# Nanobody variants against a Cytophagales DUF493 protein

The target was a DUF493 domain-containing protein from Cytophagales.

Target sequence: MDQSTDSFKEKLDNTHSFPTLYVFKFIVKPDQVNEIEKLFPKHEVTQKSSSGGKYVSTTVKIMAASSQEIIDHYQEAAKIEGIISL

Starting nanobody, numbered sequentially along the chain: QVQLVESGGGLVQPGGSLRLSCAASGSTSSPDVMGWYRQAPGKQRELVAHIIIIGFPVYADSVKGRFTISRDNAKNTVYLQMNSLKPEDTAVYYCNEIRERPIGPGSPIVEITISWGQGTQVTVSS

Predicted complex (target, then binder):
């Protein structure tokens, strides 16, 4: 079955050897940083503010065991209203 | 300065298909995110889909399974394949891109730039 995430999974499998360090970056509103922290409870979430203070750029580094783990994190993050995955 | 040009809109019957394209010019680097939004008369602009530089797509619930977003990073172009179109899909479709850049090494501040195209009309009518 052909799905858009299957193409993304194939690209991840072709460009990475697992386990691998993977860097997530998400742009959220300041009051949403805790939602990112809840998605990654065992990892440090580092933050940078946008120049106007309207957004926070959050960075999370994980040792990803598989491409599916990466995809699962993106899918959970996409449930956050207004999130921008980078 | 980045310029975004949408194409591929038009008039189509319900159940039909359209493919939208949007090319970004004015920068040599690929944007972090490219996406499609739509605005129907009297409604707020809403996300349709966006896709990050490494290819992970996100869709609005209303279009999942019918629309497919993709991007060609070499051409700085984003596409939206729109299948099984419904009258409710009638709107002006806007392309955008998002870039994040650090202000300087070690800075706690980033610059976020959002650029928009002028829009392309999609009309689904019998």
């Amino acid at each position: 079955m052909d799905q858009s995430t299957d193409s993304f999974k194939e690209k991840l499998d072709n460009t990475h050897s697992f386990p691998t360090l993977y860097v997530f970056k998400f742009i959220v509103k300041p009051d949403q940083v805790n939602e990112i922290e809840k998605l990654f409870p065992k990892h440090e979430v580092t933050q940078k503010s946008s120049s106007g203070g309207k957004y926070v750029s959050t960075t999370v580094k994980i040792m990803a065991a598989s491409s599916q783990e990466i995809i699962d994190h993106y899918q959970e993050a996409a449930k956050i209203e207004g999130i921008i995955s980078l | 300065q980045v310029q975004l040009v949408e194409s591929g809109g038009g008039l189509v019957q319900p159940g039909g298909s359209l493919r939208l394209s949007c090319a970004a010019s004015g920068s040599t680097s690929s944007p972090d995110v490219m996406g499609w939004y739509r605005q129907a008369p009297g409604k707020q602009r809403e996300l349709v889909a966006h896709i990050i530089i490494i290819g992970f797509p996100v869709y609005a619930d209303s279009v999942k399974g019918r629309f497919t977003i993709s991007r060609d990073n070499a051409k700085n172009t984003v596409y939206l394949q729109m299948n099984s179109l419904k009258p409710e899909d009638t709107a002006v479709y806007y392309c955008n891109e998002i870039r994040e850049r650090p202000i300087g090494p070690g800075s706690p501040i980033v610059e976020i730039t959002i650029s928009w195209g002028q829009g392309t009309q999609v009309t689904v009518s019998s």

All structures and binding outcomes here were computed, and none was measured experimentally.

## p.Ile52Thr

By the model's reckoning, p.Ile52Thr bound about as well as the starting design, which remained the current lead. In CDR2, Ile52 had rested against target Tyr74, Ser85 and Leu86. The smaller, more polar threonine gave up only Tyr74, suggesting that this contact was dispensable.

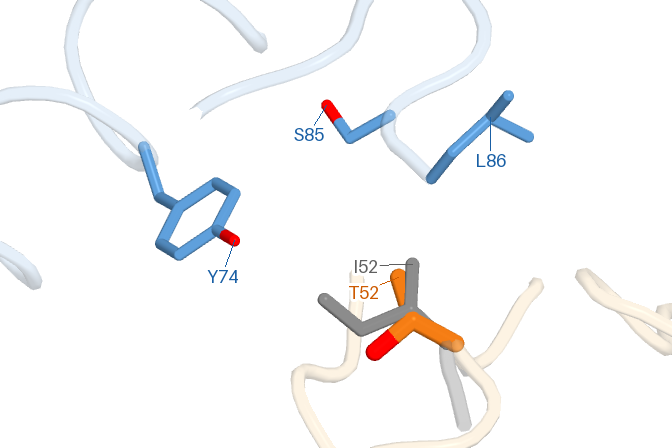
The p.Ile52Thr change near target Tyr74, Ser85 and Leu86, with the old side chain gray, the new one orange and target residues blue. Only one of the repeated predictions is pictured each time, with dashes for its possible hydrogen bonds; the text follows the consensus of the predictions, so the two can differ.

## p.Asp32Gln/p.Val110Leu

This variant was predicted to lose affinity. CDR1 position 32 still only grazed target Leu86. In CDR3, Leu110 kept valine's packing on target Lys48 and backbone hydrogen bonds to Ser49 and Ser51. However, binder Pro108 lost its backbone bond to target Ser49, perhaps because the longer leucine displaced the loop.

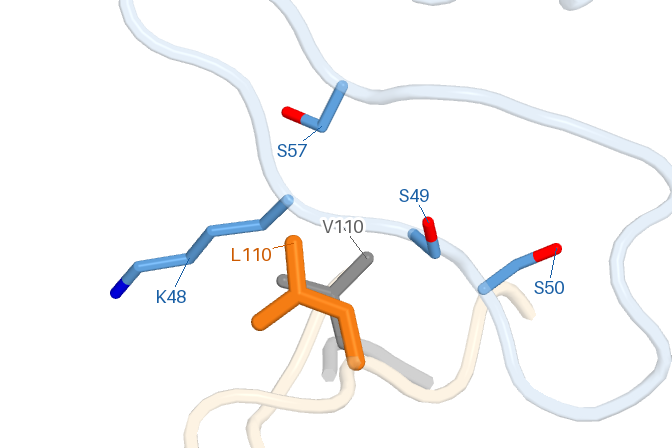
The p.Val110Leu change near target Lys48, Ser49, Ser50 and Ser57.

## p.Asp32Asn/p.Pro108Ser

When these changes were introduced, predicted binding held steady, and the current lead stayed. Asn32 sat more closely against target Leu86 than aspartate had. Ser108 preserved proline's bond to target Ser49, a backbone interaction that evidently did not require the ring.

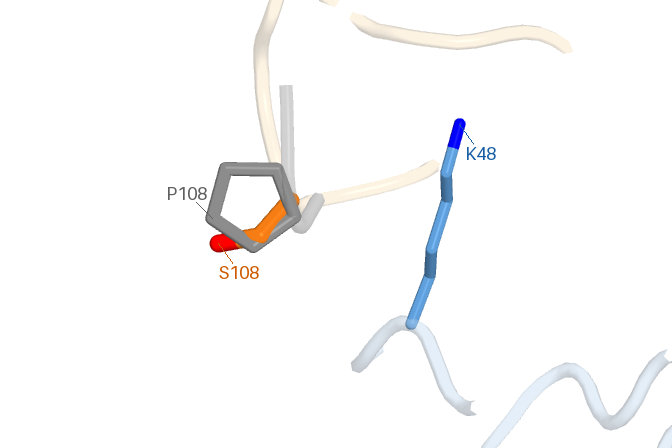
The p.Pro108Ser change near target Lys48.

## p.Gly55Phe/p.Pro108Tyr

Of the current lead and this variant, the lead was the better predicted binder. Tyr108 retained the backbone bond to target Ser49. In CDR2, Gly55 had brushed target Phe8, whereas phenylalanine leaned on Lys11. Neighboring binder Phe56 lost target Gln75, suggesting that the added bulk shifted the loop.

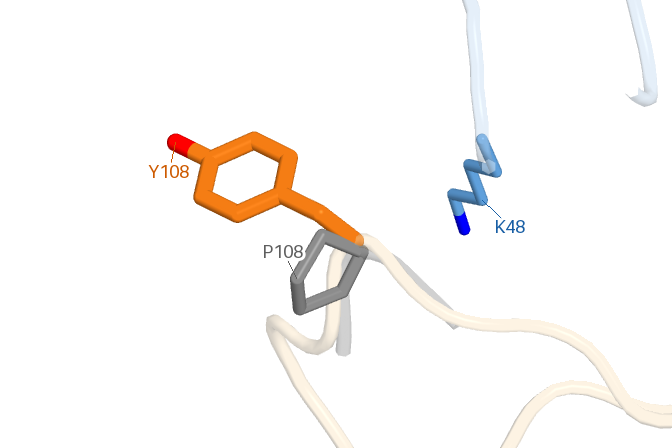
The p.Pro108Tyr change near target Lys48.

## p.Val110Phe/p.Ile112Ser

With this CDR3 pair, predicted binding fell sharply, and no reliable complex emerged. Val110 had lain along the target's Lys48–Ser51 stretch, and Ile112 against target Ile27, Ser50 and Tyr55. Crowding by phenylalanine, loss of hydrophobic packing with serine, or both could have been responsible.

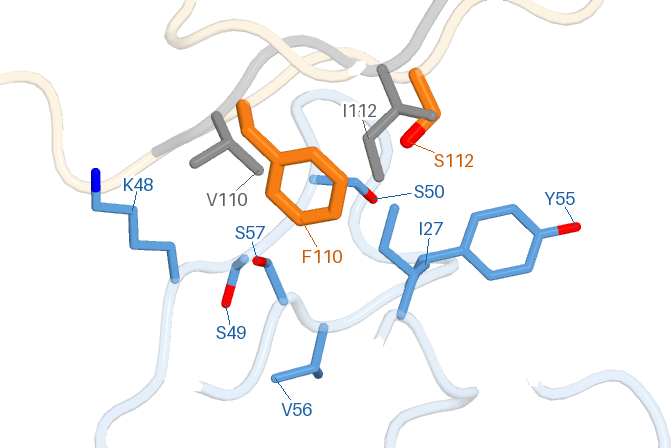
The p.Val110Phe/p.Ile112Ser changes near target Ile27, Lys48, Ser49, Ser50 and Tyr55.

## p.Phe56Ser/p.Ser107Leu

The model rated this variant a far weaker binder than the current lead and could not place it with confidence. Phe56 had covered the target's helical residues Phe8, Tyr74 and Gln75, while CDR3 Ser107 made a backbone hydrogen bond to target Lys48. Removing the aromatic ring seemed the likelier cause, although neither change was tried alone.

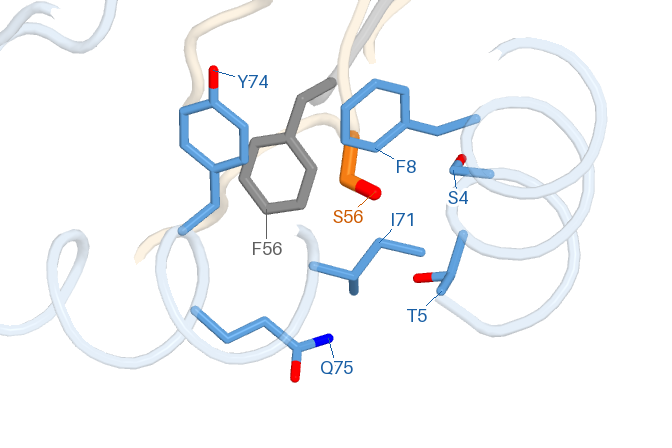
The p.Phe56Ser change near target Phe8, Tyr74 and Gln75.

## p.Ile112Leu

The p.Ile112Leu variant was expected to match the current lead's affinity and was not carried forward. Leucine kept target Ile27 and Tyr55, dropped Ser50 and added a backbone hydrogen bond to Tyr55. Binder Ile54, Tyr59 and Glu100 also gained contacts, to no net benefit. Either hydrophobic isomer appeared to suit this site.

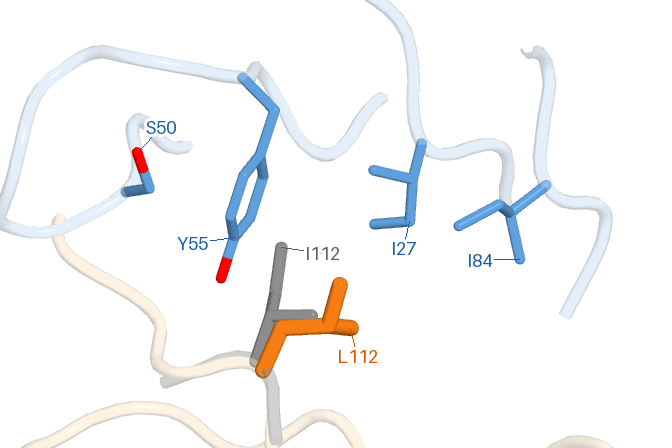
The p.Ile112Leu change near target Ile27, Ser50 and Tyr55.

## p.Gly55Ile/p.Pro108Asp

When this pair entered the current lead, modelled binding declined. Asp108 maintained the backbone bond to target Ser49, while Ile55 skimmed target Lys11 instead of Phe8. Binder Phe56 again lost target Gln75, hinting that a side chain at position 55 disturbed its neighbor.

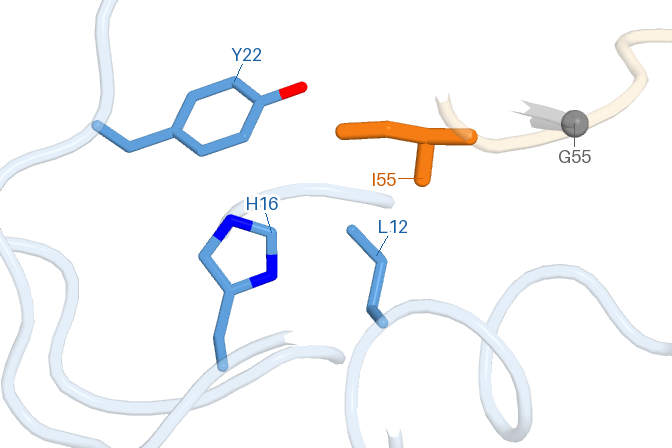
The p.Gly55Ile change near target Leu12, His16 and Tyr22, with the old binder superimposed on the new pose.

## p.Val33Thr

Between the current lead and p.Val33Thr, the better predicted binder was the variant, which became the new lead. In CDR1, Val33 had made only glancing contact with target Ile84, Ser85 and Leu86. Threonine has nearly the same shape but carries a hydroxyl, which hydrogen-bonded to the Ser85 backbone and probably explained the gain.

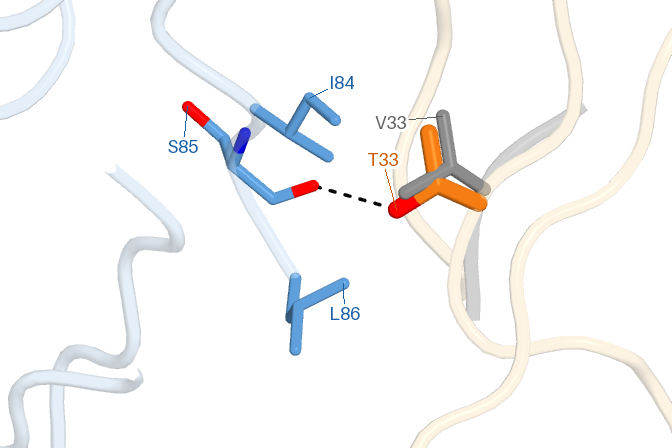
The p.Val33Thr change near target Ile84, Ser85 and Leu86.

## p.Asp32Trp

With p.Asp32Trp, computed binding went down. In the current lead, Asp32 now rested on target Leu86, and tryptophan did the same without finding another partner. The contacts did not explain the decline.

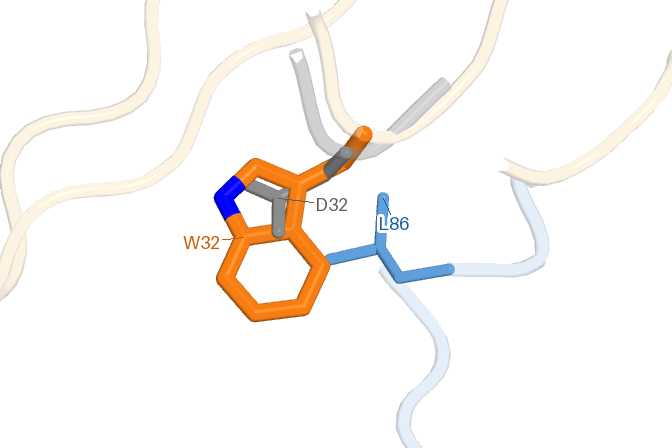
The p.Asp32Trp change near target Leu86.

## p.Asp32Asn/p.Glu100Leu

By the model's estimate, this variant bound more weakly than the current lead. CDR3 Glu100 had formed a salt bridge with target Lys25 and a hydrogen bond to Ser57. Leucine could make neither, offering only packing on target Ile27 and Leu86, while Asn32 loosened against Leu86. Since Asn32 had been tolerated earlier, the missing carboxylate was the likelier cause.

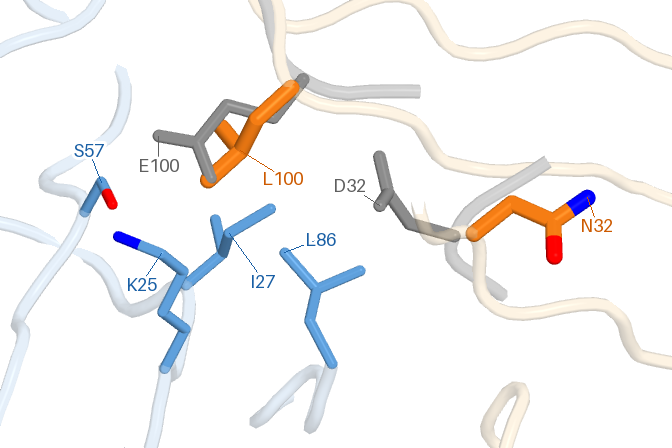
The p.Asp32Asn/p.Glu100Leu changes near target Lys25, Ile27, Ser57 and Leu86.

## p.Gly55Ala

The p.Gly55Ala variant was predicted to lose affinity. Alanine added a faint contact with target Lys11 to glycine's with Phe8, but binder Ile54 came away from target Tyr22. Even a methyl group was costly, so the loop may have needed glycine's small size or backbone freedom.

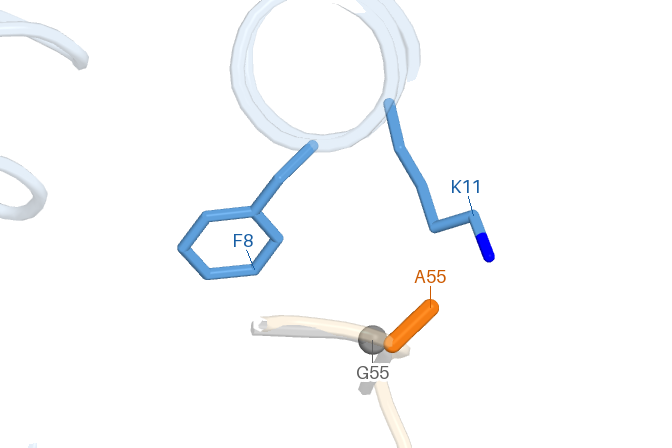
The p.Gly55Ala change near target Phe8 and Lys11.

## p.Ile109His

Introducing p.Ile109His left predicted binding about level, and the current lead was retained. In CDR3, isoleucine had packed against target Ser51. Histidine instead lay against Ser49 and hydrogen-bonded to its backbone, apparently an even exchange.

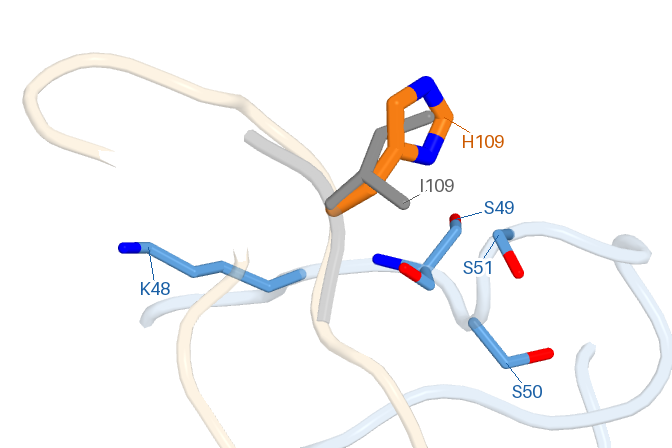
The p.Ile109His change near target Lys48, Ser49, Ser50 and Ser51.

## p.Asp32Val/p.Thr33Tyr

Of the two designs, the current lead was by far the better predicted binder, and the variant had no dependable pose. Asp32 had contacted target Leu86, and Thr33 had bonded to the target Ser85 backbone. Tyrosine was probably too long to reproduce that bond, though valine's share of the loss was unknown.

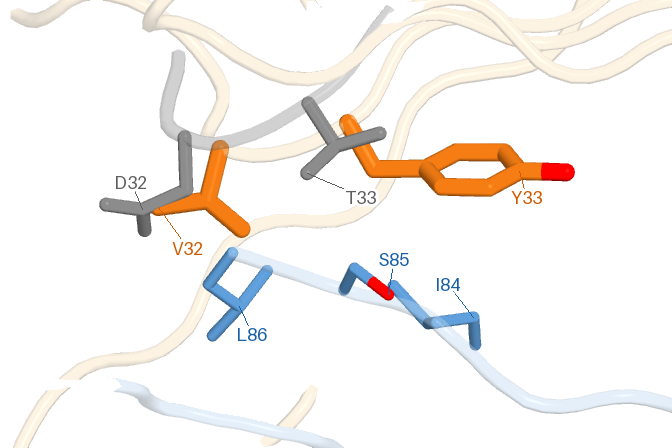
The p.Asp32Val/p.Thr33Tyr changes near target Ile84, Ser85 and Leu86.

## p.Ile54Gly/p.Val110Thr

With this pair, predicted binding went up, and the variant became the current lead. Gly54 exchanged isoleucine's packing on target Phe8 and Tyr22 for a backbone hydrogen bond to Lys11. Thr110 kept target Lys48 and the backbone bond to Ser49 but lost the one to Ser51, and binder Ile112 left target Tyr55. The contacts did not readily explain the gain, and neither change could be credited alone.

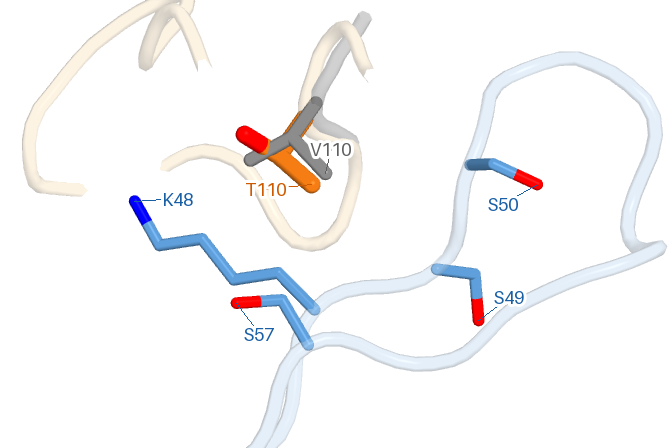
The p.Val110Thr change near target Lys48, Ser49, Ser50 and Ser57.

## p.Thr33Leu/p.Gly54Asn

The model judged this variant a much weaker binder than the current lead. Asn54 kept the bond to target Lys11, packed on Phe8 and hydrogen-bonded to Tyr22 and Tyr74, while binder Ile112 regained target Tyr55. Leu33, however, traded the target Ser85 bond for packing on Ile84, which binder His50 no longer reached. Disruption near the target's C-terminal end may have outweighed the additions.

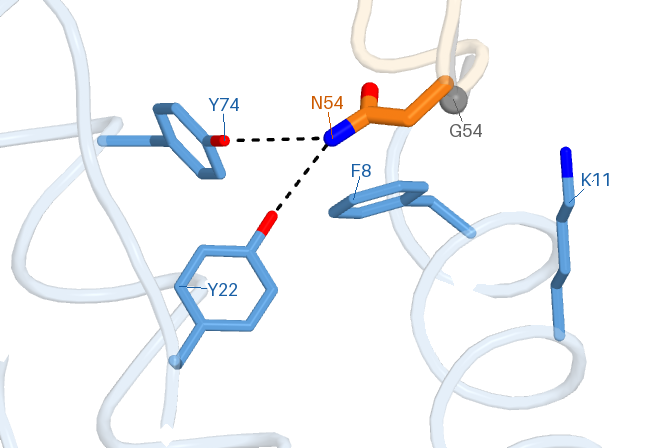
The p.Gly54Asn change near target Phe8, Lys11, Tyr22 and Tyr74.

## p.Gly54Ser

The p.Gly54Ser variant was expected to keep the affinity of the current lead, which it did not replace. Serine preserved the backbone bond to target Lys11, suggesting room for a small side chain. Binder Phe56 lost target Gln75 without evident cost, so that loss alone probably did not explain the results at position 55.

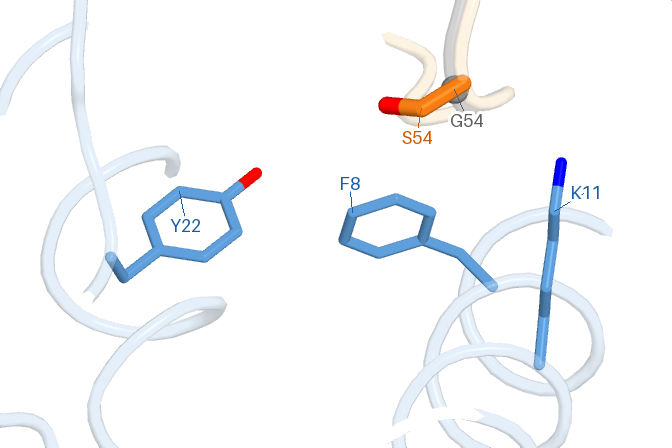
The p.Gly54Ser change near target Phe8, Lys11 and Tyr22.

## p.Ile52Thr/p.Ile98Trp

When these changes were introduced, predicted binding improved, making this variant the current lead. Thr52 again gave up target Tyr74. In CDR3, Ile98 had contacted target Ile84 and Leu86, whereas tryptophan spanned Ile27, Tyr55 and Ile84. Binder Glu100 also left target Leu86. Because p.Ile52Thr alone had been neutral in the starting design, the broad indole on this hydrophobic patch probably supplied the gain.

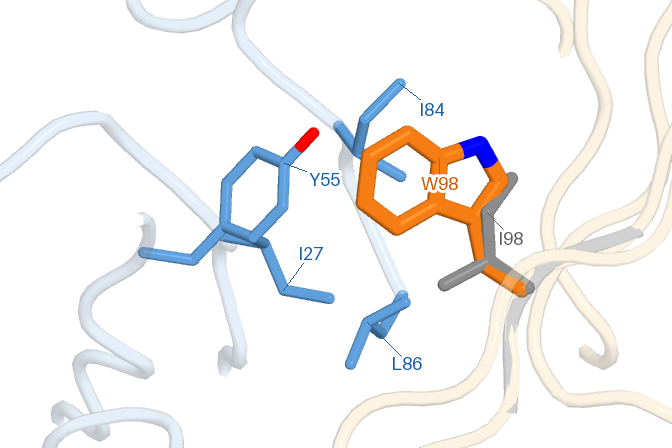
The p.Ile98Trp change near target Ile27, Tyr55, Ile84 and Leu86.

## p.His50Trp/p.Thr110Leu

Between this variant and the current lead, the predictions favored the lead. CDR2 Trp50 added target Ser85 to histidine's Ile84 contact, Leu110 restored the backbone bond to target Ser51, and binder Glu100 regained target Leu86. Yet binder Ser107 and Pro108 lost their backbone bonds to target Lys48 and Ser49. Both Leu110 variants thus broke the Pro108 bond, suggesting that leucine unsettled the loop.

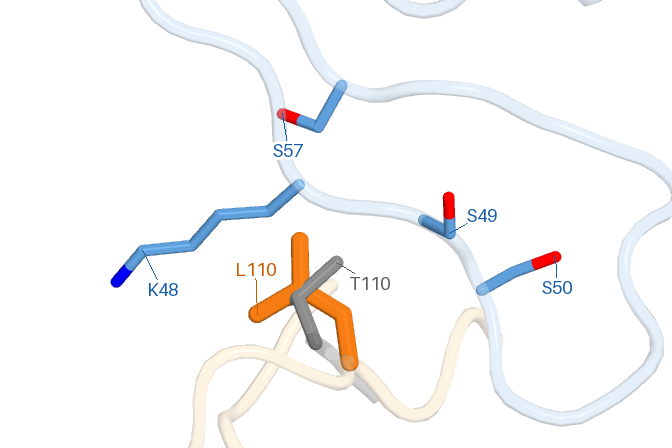
The p.Thr110Leu change near target Lys48, Ser49, Ser50 and Ser57.

## The final design and the target's preferences

The best design carried p.Val33Thr/p.Ile52Thr/p.Ile54Gly/p.Ile98Trp/p.Val110Thr. It had a confidently modelled interface and was predicted to bind far better than the starting nanobody.

Final sequence: QVQLVESGGGLVQPGGSLRLSCAASGSTSSPDTMGWYRQAPGKQRELVAHITIGGFPVYADSVKGRFTISRDNAKNTVYLQMNSLKPEDTAVYYCNEWRERPIGPGSPITEITISWGQGTQVTVSS

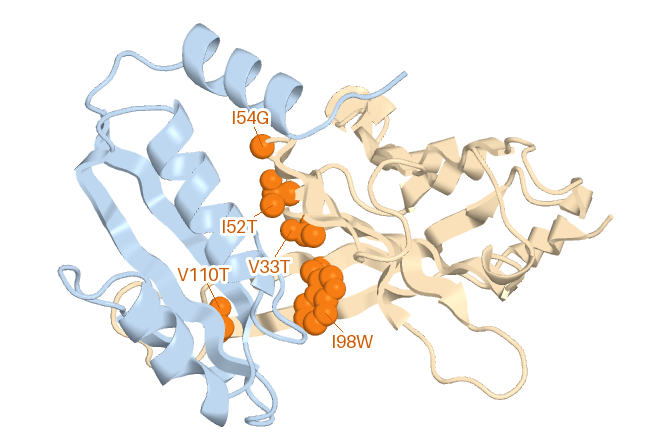
The final complex, with the target pale blue, the binder pale orange and side chains that differ from the start as orange spheres.

The predictions favored large hydrophobic side chains at two sites: binder Phe56 against target Phe8, Tyr74 and Gln75, and binder Trp98, with isoleucine or leucine at 112, against target Ile27 and Tyr55. They also favored well-placed polar groups, with binder Thr33 bonding to the target Ser85 backbone and binder Glu100 pairing with target Lys25.

Elsewhere, the preference was for compact residues: glycine at binder position 55, glycine or serine at 54, and threonine or valine at 110, where CDR3 formed backbone bonds along target Lys48 and Ser49. Binder positions 52, 108 and 109 tolerated some substitution.

The predictions argued against a side chain at binder position 55 and tryptophan at 32. Less certainly, since the evidence came from paired changes, they disfavored bulk at 33 or 110 and removal of the Phe56 ring or Glu100 charge. Extra contacts alone did not ensure better predicted binding.